How does a small protein hold a surface that is part oil and part salt? Our target, an MmcQ/YjbR family DNA-binding protein from Chloroflexota, sets aromatic and aliphatic side chains among acids and bases. A binder has to cover the greasy parts without leaving a buried charge unpaired. Every structure and binding effect we will discuss is a computer prediction, with nothing measured.

Here is the target: MTNQHFPHKATLDRLLLQLPGVQGGQAFGYPAYKIDRKIFLFVDGTGIAIKLPAARVQDLIASDDPAMGPLEVETGVVWREWVSIDRADPEDYAQDMPLVAESIEFVLSRR

And here is our starting minibinder, 70 residues long: SRRRRFRMVLSKEQRRVVYEVVEEVKREGAYPYNVDDAVRRVKRRLRQRGDTFSDEVEEEIREFVEALLN

Computed backbone of the complex, before any changes:
């Protein structure tokens, strides 16, 4: 019955759907989360991608956190306003909730 | 933080058209961008190439445009 399996989705649902105005959905065939109908986070593989200002994304990629990386959609194509985060233990995504708050603020500021 | 495995119905060439239109729209204005107009521009260029559209292609065009322009 299950067509795709994302082991961290249940954890992300718990962390994200409790936030005011956040709704679950899908994009690109992946679970996604939206605020004001705008996607700010989606799930793929065992990782997530979060929408943030390009300068913030570059700071995160340059940081000491090895989970952070660029969102390379295909060879040579990087979406500059998206950071990739890949954590082995789904519960460890709780530590990214400050970035989730930044992302929601960023997306809402653009309407 | 490696290569992501997008489920991509769009071909590489079709995605290139999406990126081109997105950059044009960004140069022409500022937030909020007109997503519907961008999608129409993408579809027009793909039709000029002779492409046909499935529902999945049309859905993916919009998803890409929204992720890049919203």
């Amino acid at each position: 019955m299950t067509n795709q399996h994302f082991p961290h989705k249940a954890t992300l649902d718990r962390l994200l759907l409790q936030l005011p105005g956040v709704q679950g959905g899908q994009a690109f065939g992946y679970p996604a989360y939206k605020i004001d109908r705008k996607i700010f986070l989606f799930v793929d593989g065992t990782g997530i991608a979060i929408k943030l200002p390009a300068a913030r994304v570059q700071d995160l990629i340059a940081s000491d956190d090895p989970a952070m990386g660029p969102l390379e959609v295909e060879t040579g194509v990087v979406w500059r306003e998206w950071v990739s985060i890949d954590r082995a233990d789904p519960e460890d995504y709780a530590q990214d909730m400050p970035l989730v708050a930044e992302s929601i603020e960023f997306v809402l500021s653009r309407r | 933080s490696r290569r992501r495995r997008f489920r991509m119905v769009l071909s590489k060439e079709q995605r290139r058209v999406v990126y081109e239109v997105v950059e044009e729209v960004k140069r022409e204005g500022a937030y909020p961008y007109n997503v519907d107009d961008a999608v129409r521009r993408v579809k027009r260029r793909l039709r000029q190439r002779g492409d046909t559209f499935s529902d999945e292609v049309e859905e993916e065009i919009r998803e890409f445009v929204e992720a890049l322009l919203n």

It meets the target through its N-terminal loop, first and third helices, another loop and its tail. Each round mutates the best design so far, the template. Mutated residues always belong to the binder, and the partners they touch to the target.

We begin with F6->Y + A67->H. F6 lies in the N-terminal loop against the target's F28, Y30, F42, V73 and W79, while A67, in helix 3, touches F28 and W79. Benchmarked against the template, the variant ranks lower for predicted binding. The binder shifts, leaving Y6 on the target's own F6 and P31, and H67 on F28 and I39. Polar groups may suit this aromatic patch poorly, though we cannot say which mutation is responsible.

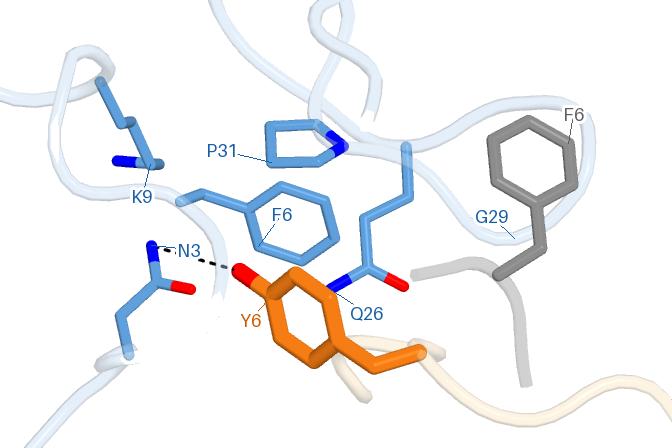
F6->Y near target F6, G29 and P31, with the old binder laid onto the new pose; the old side chain is gray, the new one orange and target residues blue. Only one of the repeated predictions is pictured each time, with dashes for its possible hydrogen bonds; the text goes by what most predictions agree on, which may be fewer bonds.

Next is Y31->W, where the loop tyrosine rests on the target's R110 and hydrogen-bonds to it. As I read the prediction, this is a loss for binding. Tryptophan reaches both R110 and R111 but gives up the hydrogen bond, suggesting that a polar partner matters more here than extra surface.

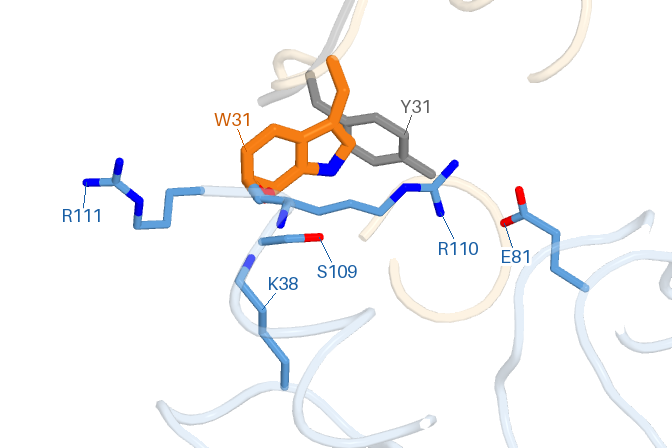
Y31->W with target K38, E81, R110 and R111.

Y19->F removes the hydroxyl from a helix 1 residue that leans on the target's V77. After this mutation, the binder is predicted to hold on far more loosely than the template. No reliable pose emerges. The hydroxyl may matter, but contact with a valine does not explain why.

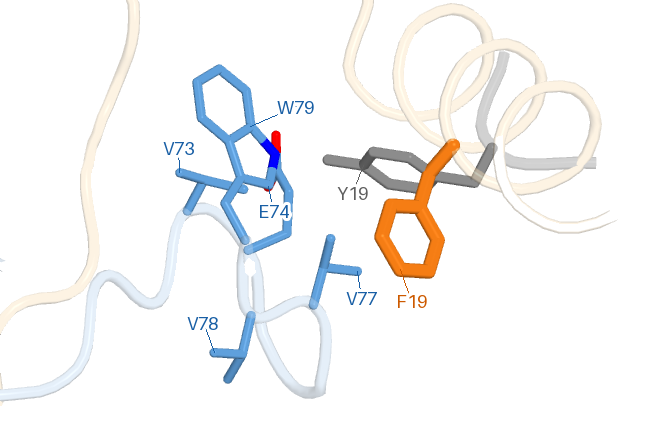
Y19->F with target V73, E74, V77 and W79.

Now take M8->G + Y19->Q. M8, in the N-terminal loop, only grazes the target's V73, and Y19 has its V77 contact. The variant's modelled grip is looser than before. G8 makes a backbone hydrogen bond with F28 and Q19 still reaches V77, but the binder's Y31 loses its bond to R110. A more flexible loop or the missing ring could be the cost.

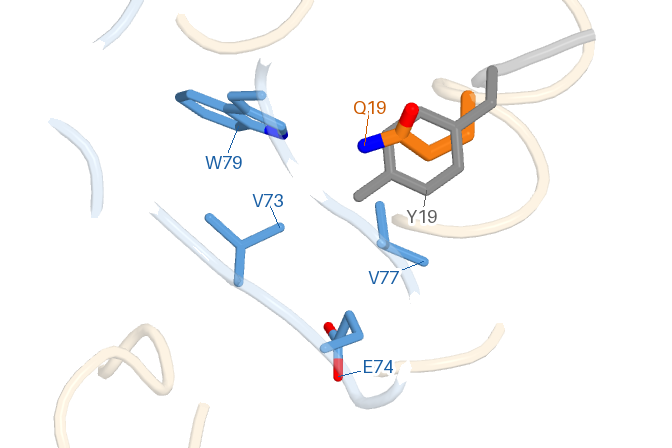
Y19->Q with target V73, E74, V77 and W79.

Y31->W + A67->V changes the R110 partner together with the alanine beside the target's F28 and W79. As a result, predicted affinity decreases. V67 adds packing on W82 but loses the backbone bond to it, and W31 again lacks the bond to R110. Since W31 fared worse alone, this says little about valine.

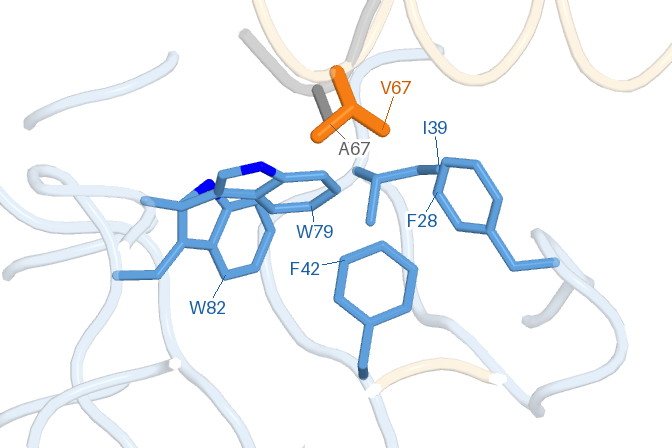
A67->V with target F28, I39, F42, W79 and W82.

L68->V shortens a helix 3 side chain lying on the target's W79. If we introduce it, binding is expected to weaken. Valine still touches W79, but the binder's E63 loses its hydrogen bond to the F28 backbone. Perhaps the shorter, branched residue seats the helix differently.

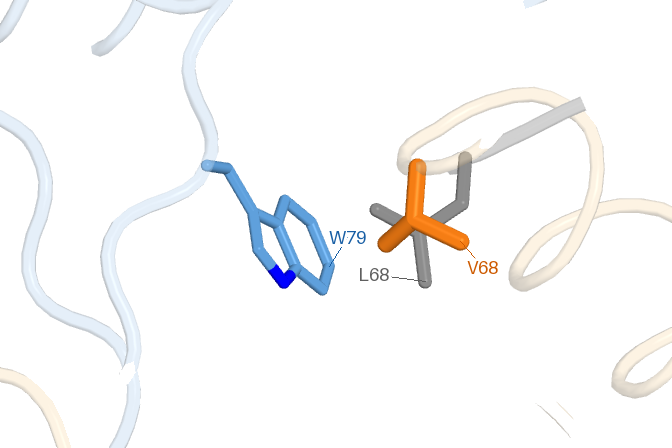
L68->V with target W79.

S1->P alters the binder's first residue, which has no lasting contact. Set against the template, the variant ranks about equally for predicted binding. Proline merely brushes the target's P70, so this end probably contributes little. We keep the serine.

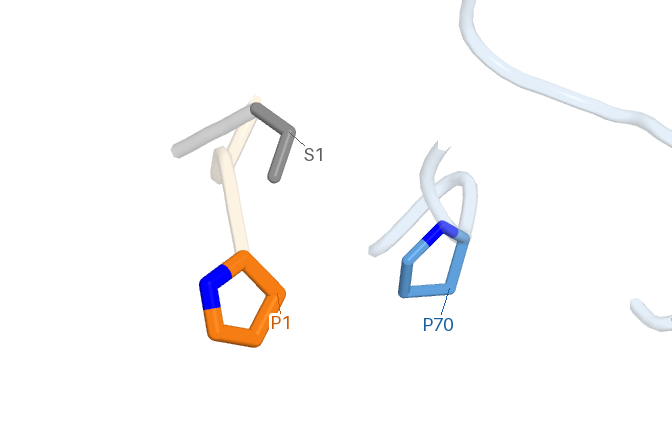
S1->P with target P70, the old binder laid onto the new pose.

Consider R4->S + Y19->T. R4, in the N-terminal loop, forms a salt bridge with the target's D44, touches L71, hydrogen-bonds to S84 and pairs backbones with E72; Y19 sits on V77. The way I see it, the pair is a predicted loss. S4 keeps only a hydrogen bond to D44, while T19 still meets V77. Both side chains shrink, so lost coverage is a plausible cause.

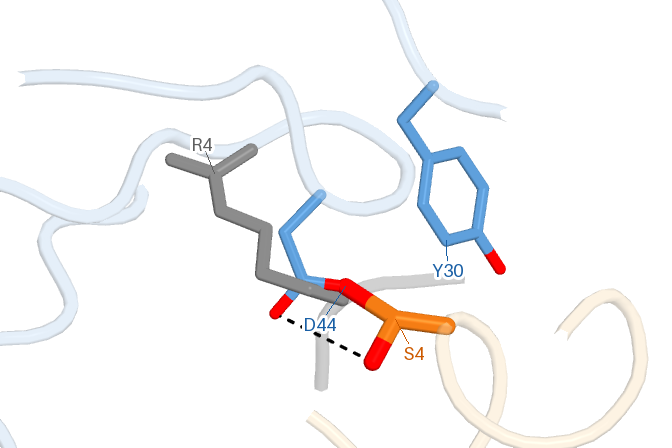
R4->S with target Y30 and D44, the old binder laid onto the new pose.

E66->W replaces a helix 3 glutamate that scarcely reaches the target's K51. Afterward, the computed hold is much looser than the template's, and the model finds no convincing pose. With lysines nearby, an acid may fit where a bulky ring cannot, but that is a guess.

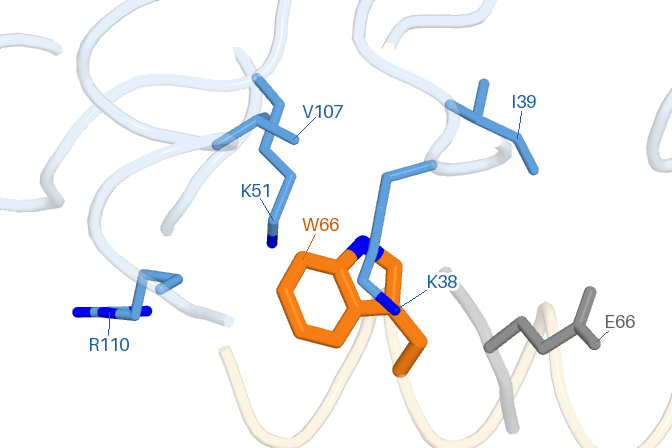
E66->W with target K38, I39, K51 and R110.

Then comes R4->F + N70->G, changing the arginine paired with the target's D44 and the terminal asparagine bonded to K38. The predicted grip is tighter than before, and this becomes our template. F4 spreads over F42, V43, D44, I48, A49 and L71, keeping the backbone bond to E72. G70 bonds through its backbone to K51 and R110, and the binder's R2 gains a salt bridge with D86. Burying the ring looks useful, although either mutation could be behind the gain.

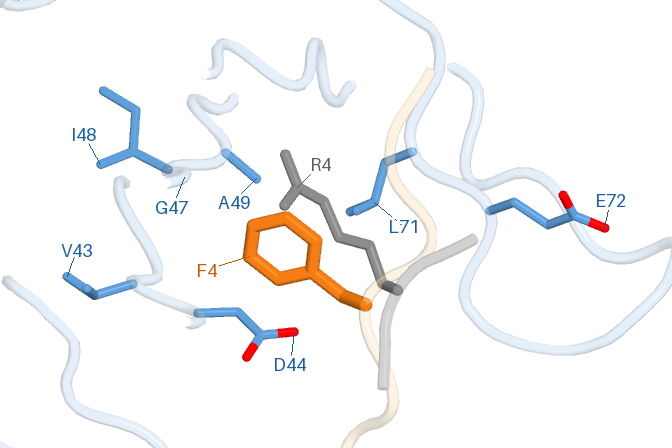
R4->F with target V43, D44, I48, A49, L71 and E72.

On that template we try F6->S + L69->F. F6 occupies the aromatic patch, while L69, in helix 3, is barely within reach of the target's K51 and R110. Computed affinity falls as a result. S6 offers just a hydrogen bond to Y30, F69 hardly engages, and the pose moves, pulling F4 off I48, A49 and L71. I suspect the ring at 6 anchors the whole loop.

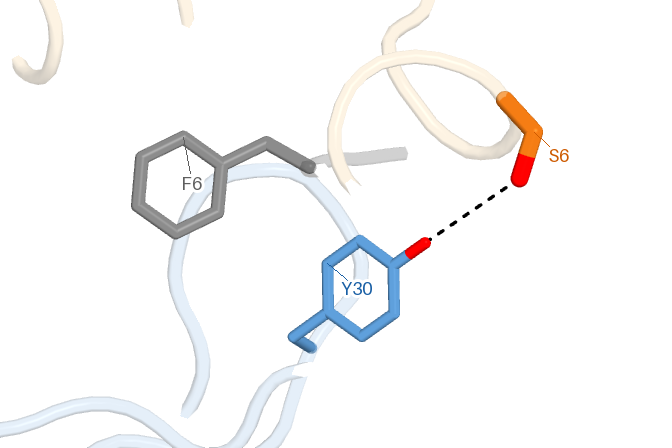
F6->S with target Y30, the old binder laid onto the new pose.

With R15->Y + P32->A, we change a helix 1 arginine salt-bridged to the target's E74 and a loop proline resting on R111. If both go in, binding is predicted to weaken. Y15 only skims V73 and W79, A32 makes no steady contact, and the binder's Y31 leaves R110. Losing either the charge pair or proline's rigidity could account for it.

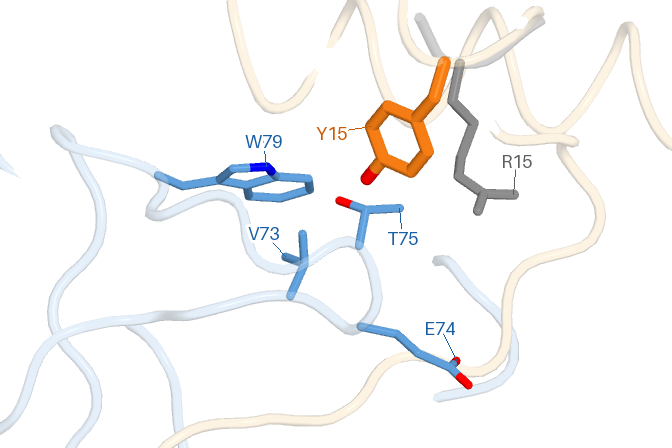
R15->Y with target V73, E74, T75 and W79.

A67->V now returns alone. In this template the alanine touches the target's W79 and makes backbone bonds to K51 and W82. Benchmarked against it, the variant ranks higher for predicted binding, so we carry it forward. Valine keeps both bonds and packs against F28, W79 and W82, apparently filling spare room among the rings. The earlier loss with valine may have come from W31, though the template also differed.

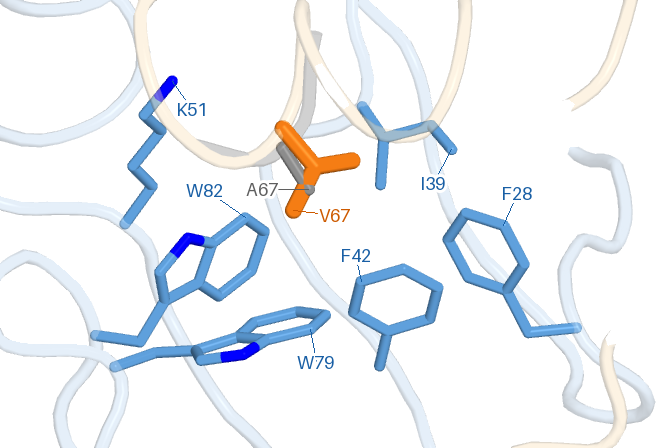
A67->V with target F28, I39, F42, K51, W79 and W82.

R15->H + V67->F changes that valine among the rings along with the partner of the target's E74. To my eye, the prediction shows a large loss. H15 loses the salt bridge. F67 touches F28, I39, W79 and W82 but forfeits the backbone bonds, and the binder's F4 slips off I48 and A49. The ring may be too large, with the missing charge adding to the damage.

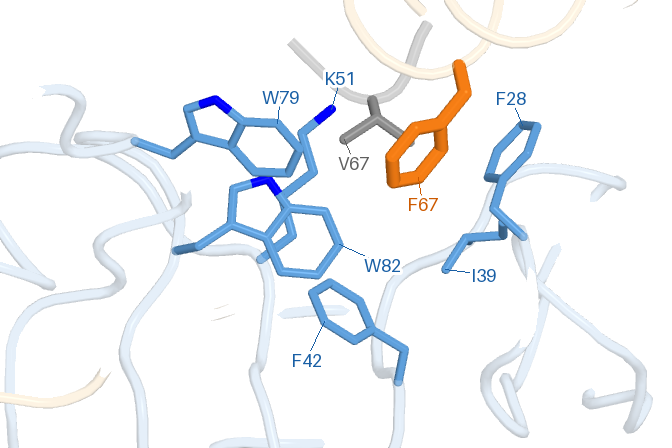
V67->F with target F28, I39, K51, W79 and W82.

Y31->E revisits the tyrosine hydrogen-bonded to the target's R110. After this mutation, the modelled binder holds on more tightly, and we adopt it. Glutamate forms a salt bridge with R110, which seems to outweigh its closeness to the acidic E81. That fits the tryptophan result: this arginine appears to prefer an oxygen partner.

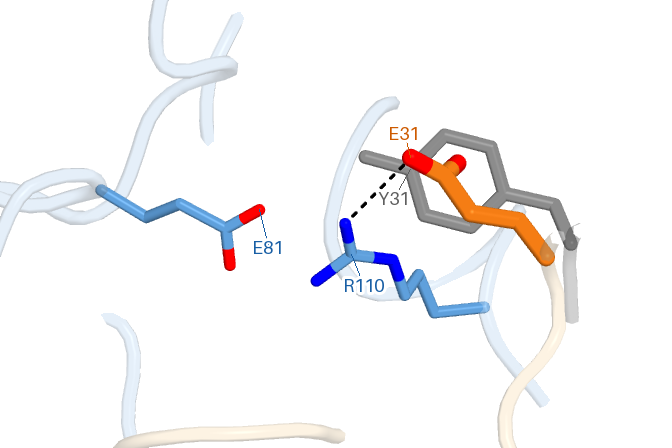
Y31->E with target E81 and R110.

Now F4->W + K26->Y. F4 lies against the target's Y30, F42, V43, D44, I48, A49 and L71, while K26, in helix 1, just brushes E81. The expected grip is tighter than before, making this the template. W4 keeps those contacts and adds G47, and Y26 settles on R80. Fuller packing could help, as could replacing a positive charge near an arginine; the round cannot separate them.

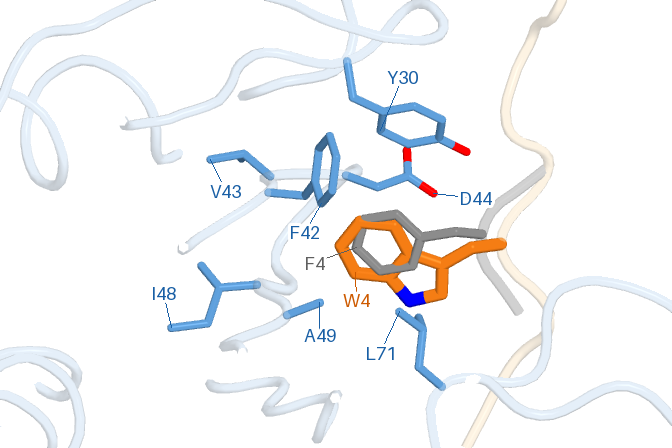
F4->W with target Y30, F42, V43, D44, I48, A49 and L71.

That gives our best design, R4->W + K26->Y + Y31->E + A67->V + N70->G, predicted to bind far better than the start, with a confidently modelled interface.

Its sequence is: SRRWRFRMVLSKEQRRVVYEVVEEVYREGAEPYNVDDAVRRVKRRLRQRGDTFSDEVEEEIREFVEVLLG

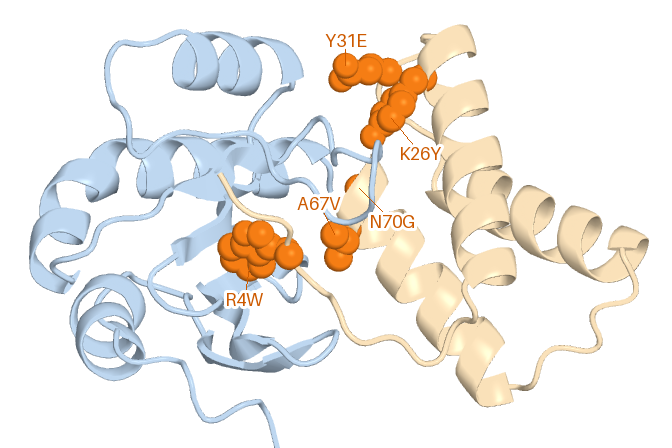
The final complex, with the target pale blue, the binder pale orange and side chains that differ from the start as orange spheres.

So what does this target want? The predictions favor a large aromatic at binder position 4, over the target's F42, I48 and L71, and phenylalanine at 6, among F28, Y30 and W79. In helix 3 they favor valine at 67 and leucine at 68, both against W79. Around this core they favor matched charges: glutamate at 31 for the target's R110, arginine at 15 for E74, and glutamate at 66, which ends up paired with K38. Tyrosine is worth keeping at 19, where the final model shows a hydrogen bond to W79. Tyrosine at 26 and glycine at 70 come with gains, though neither was tested alone.

The clearest things to avoid, by these predictions, are tryptophan at 31 or 66, phenylalanine at 19 and valine at 68. Paired mutations also caution against serine at 4, polar groups at 6, rings at 67 and giving up the charge at 15.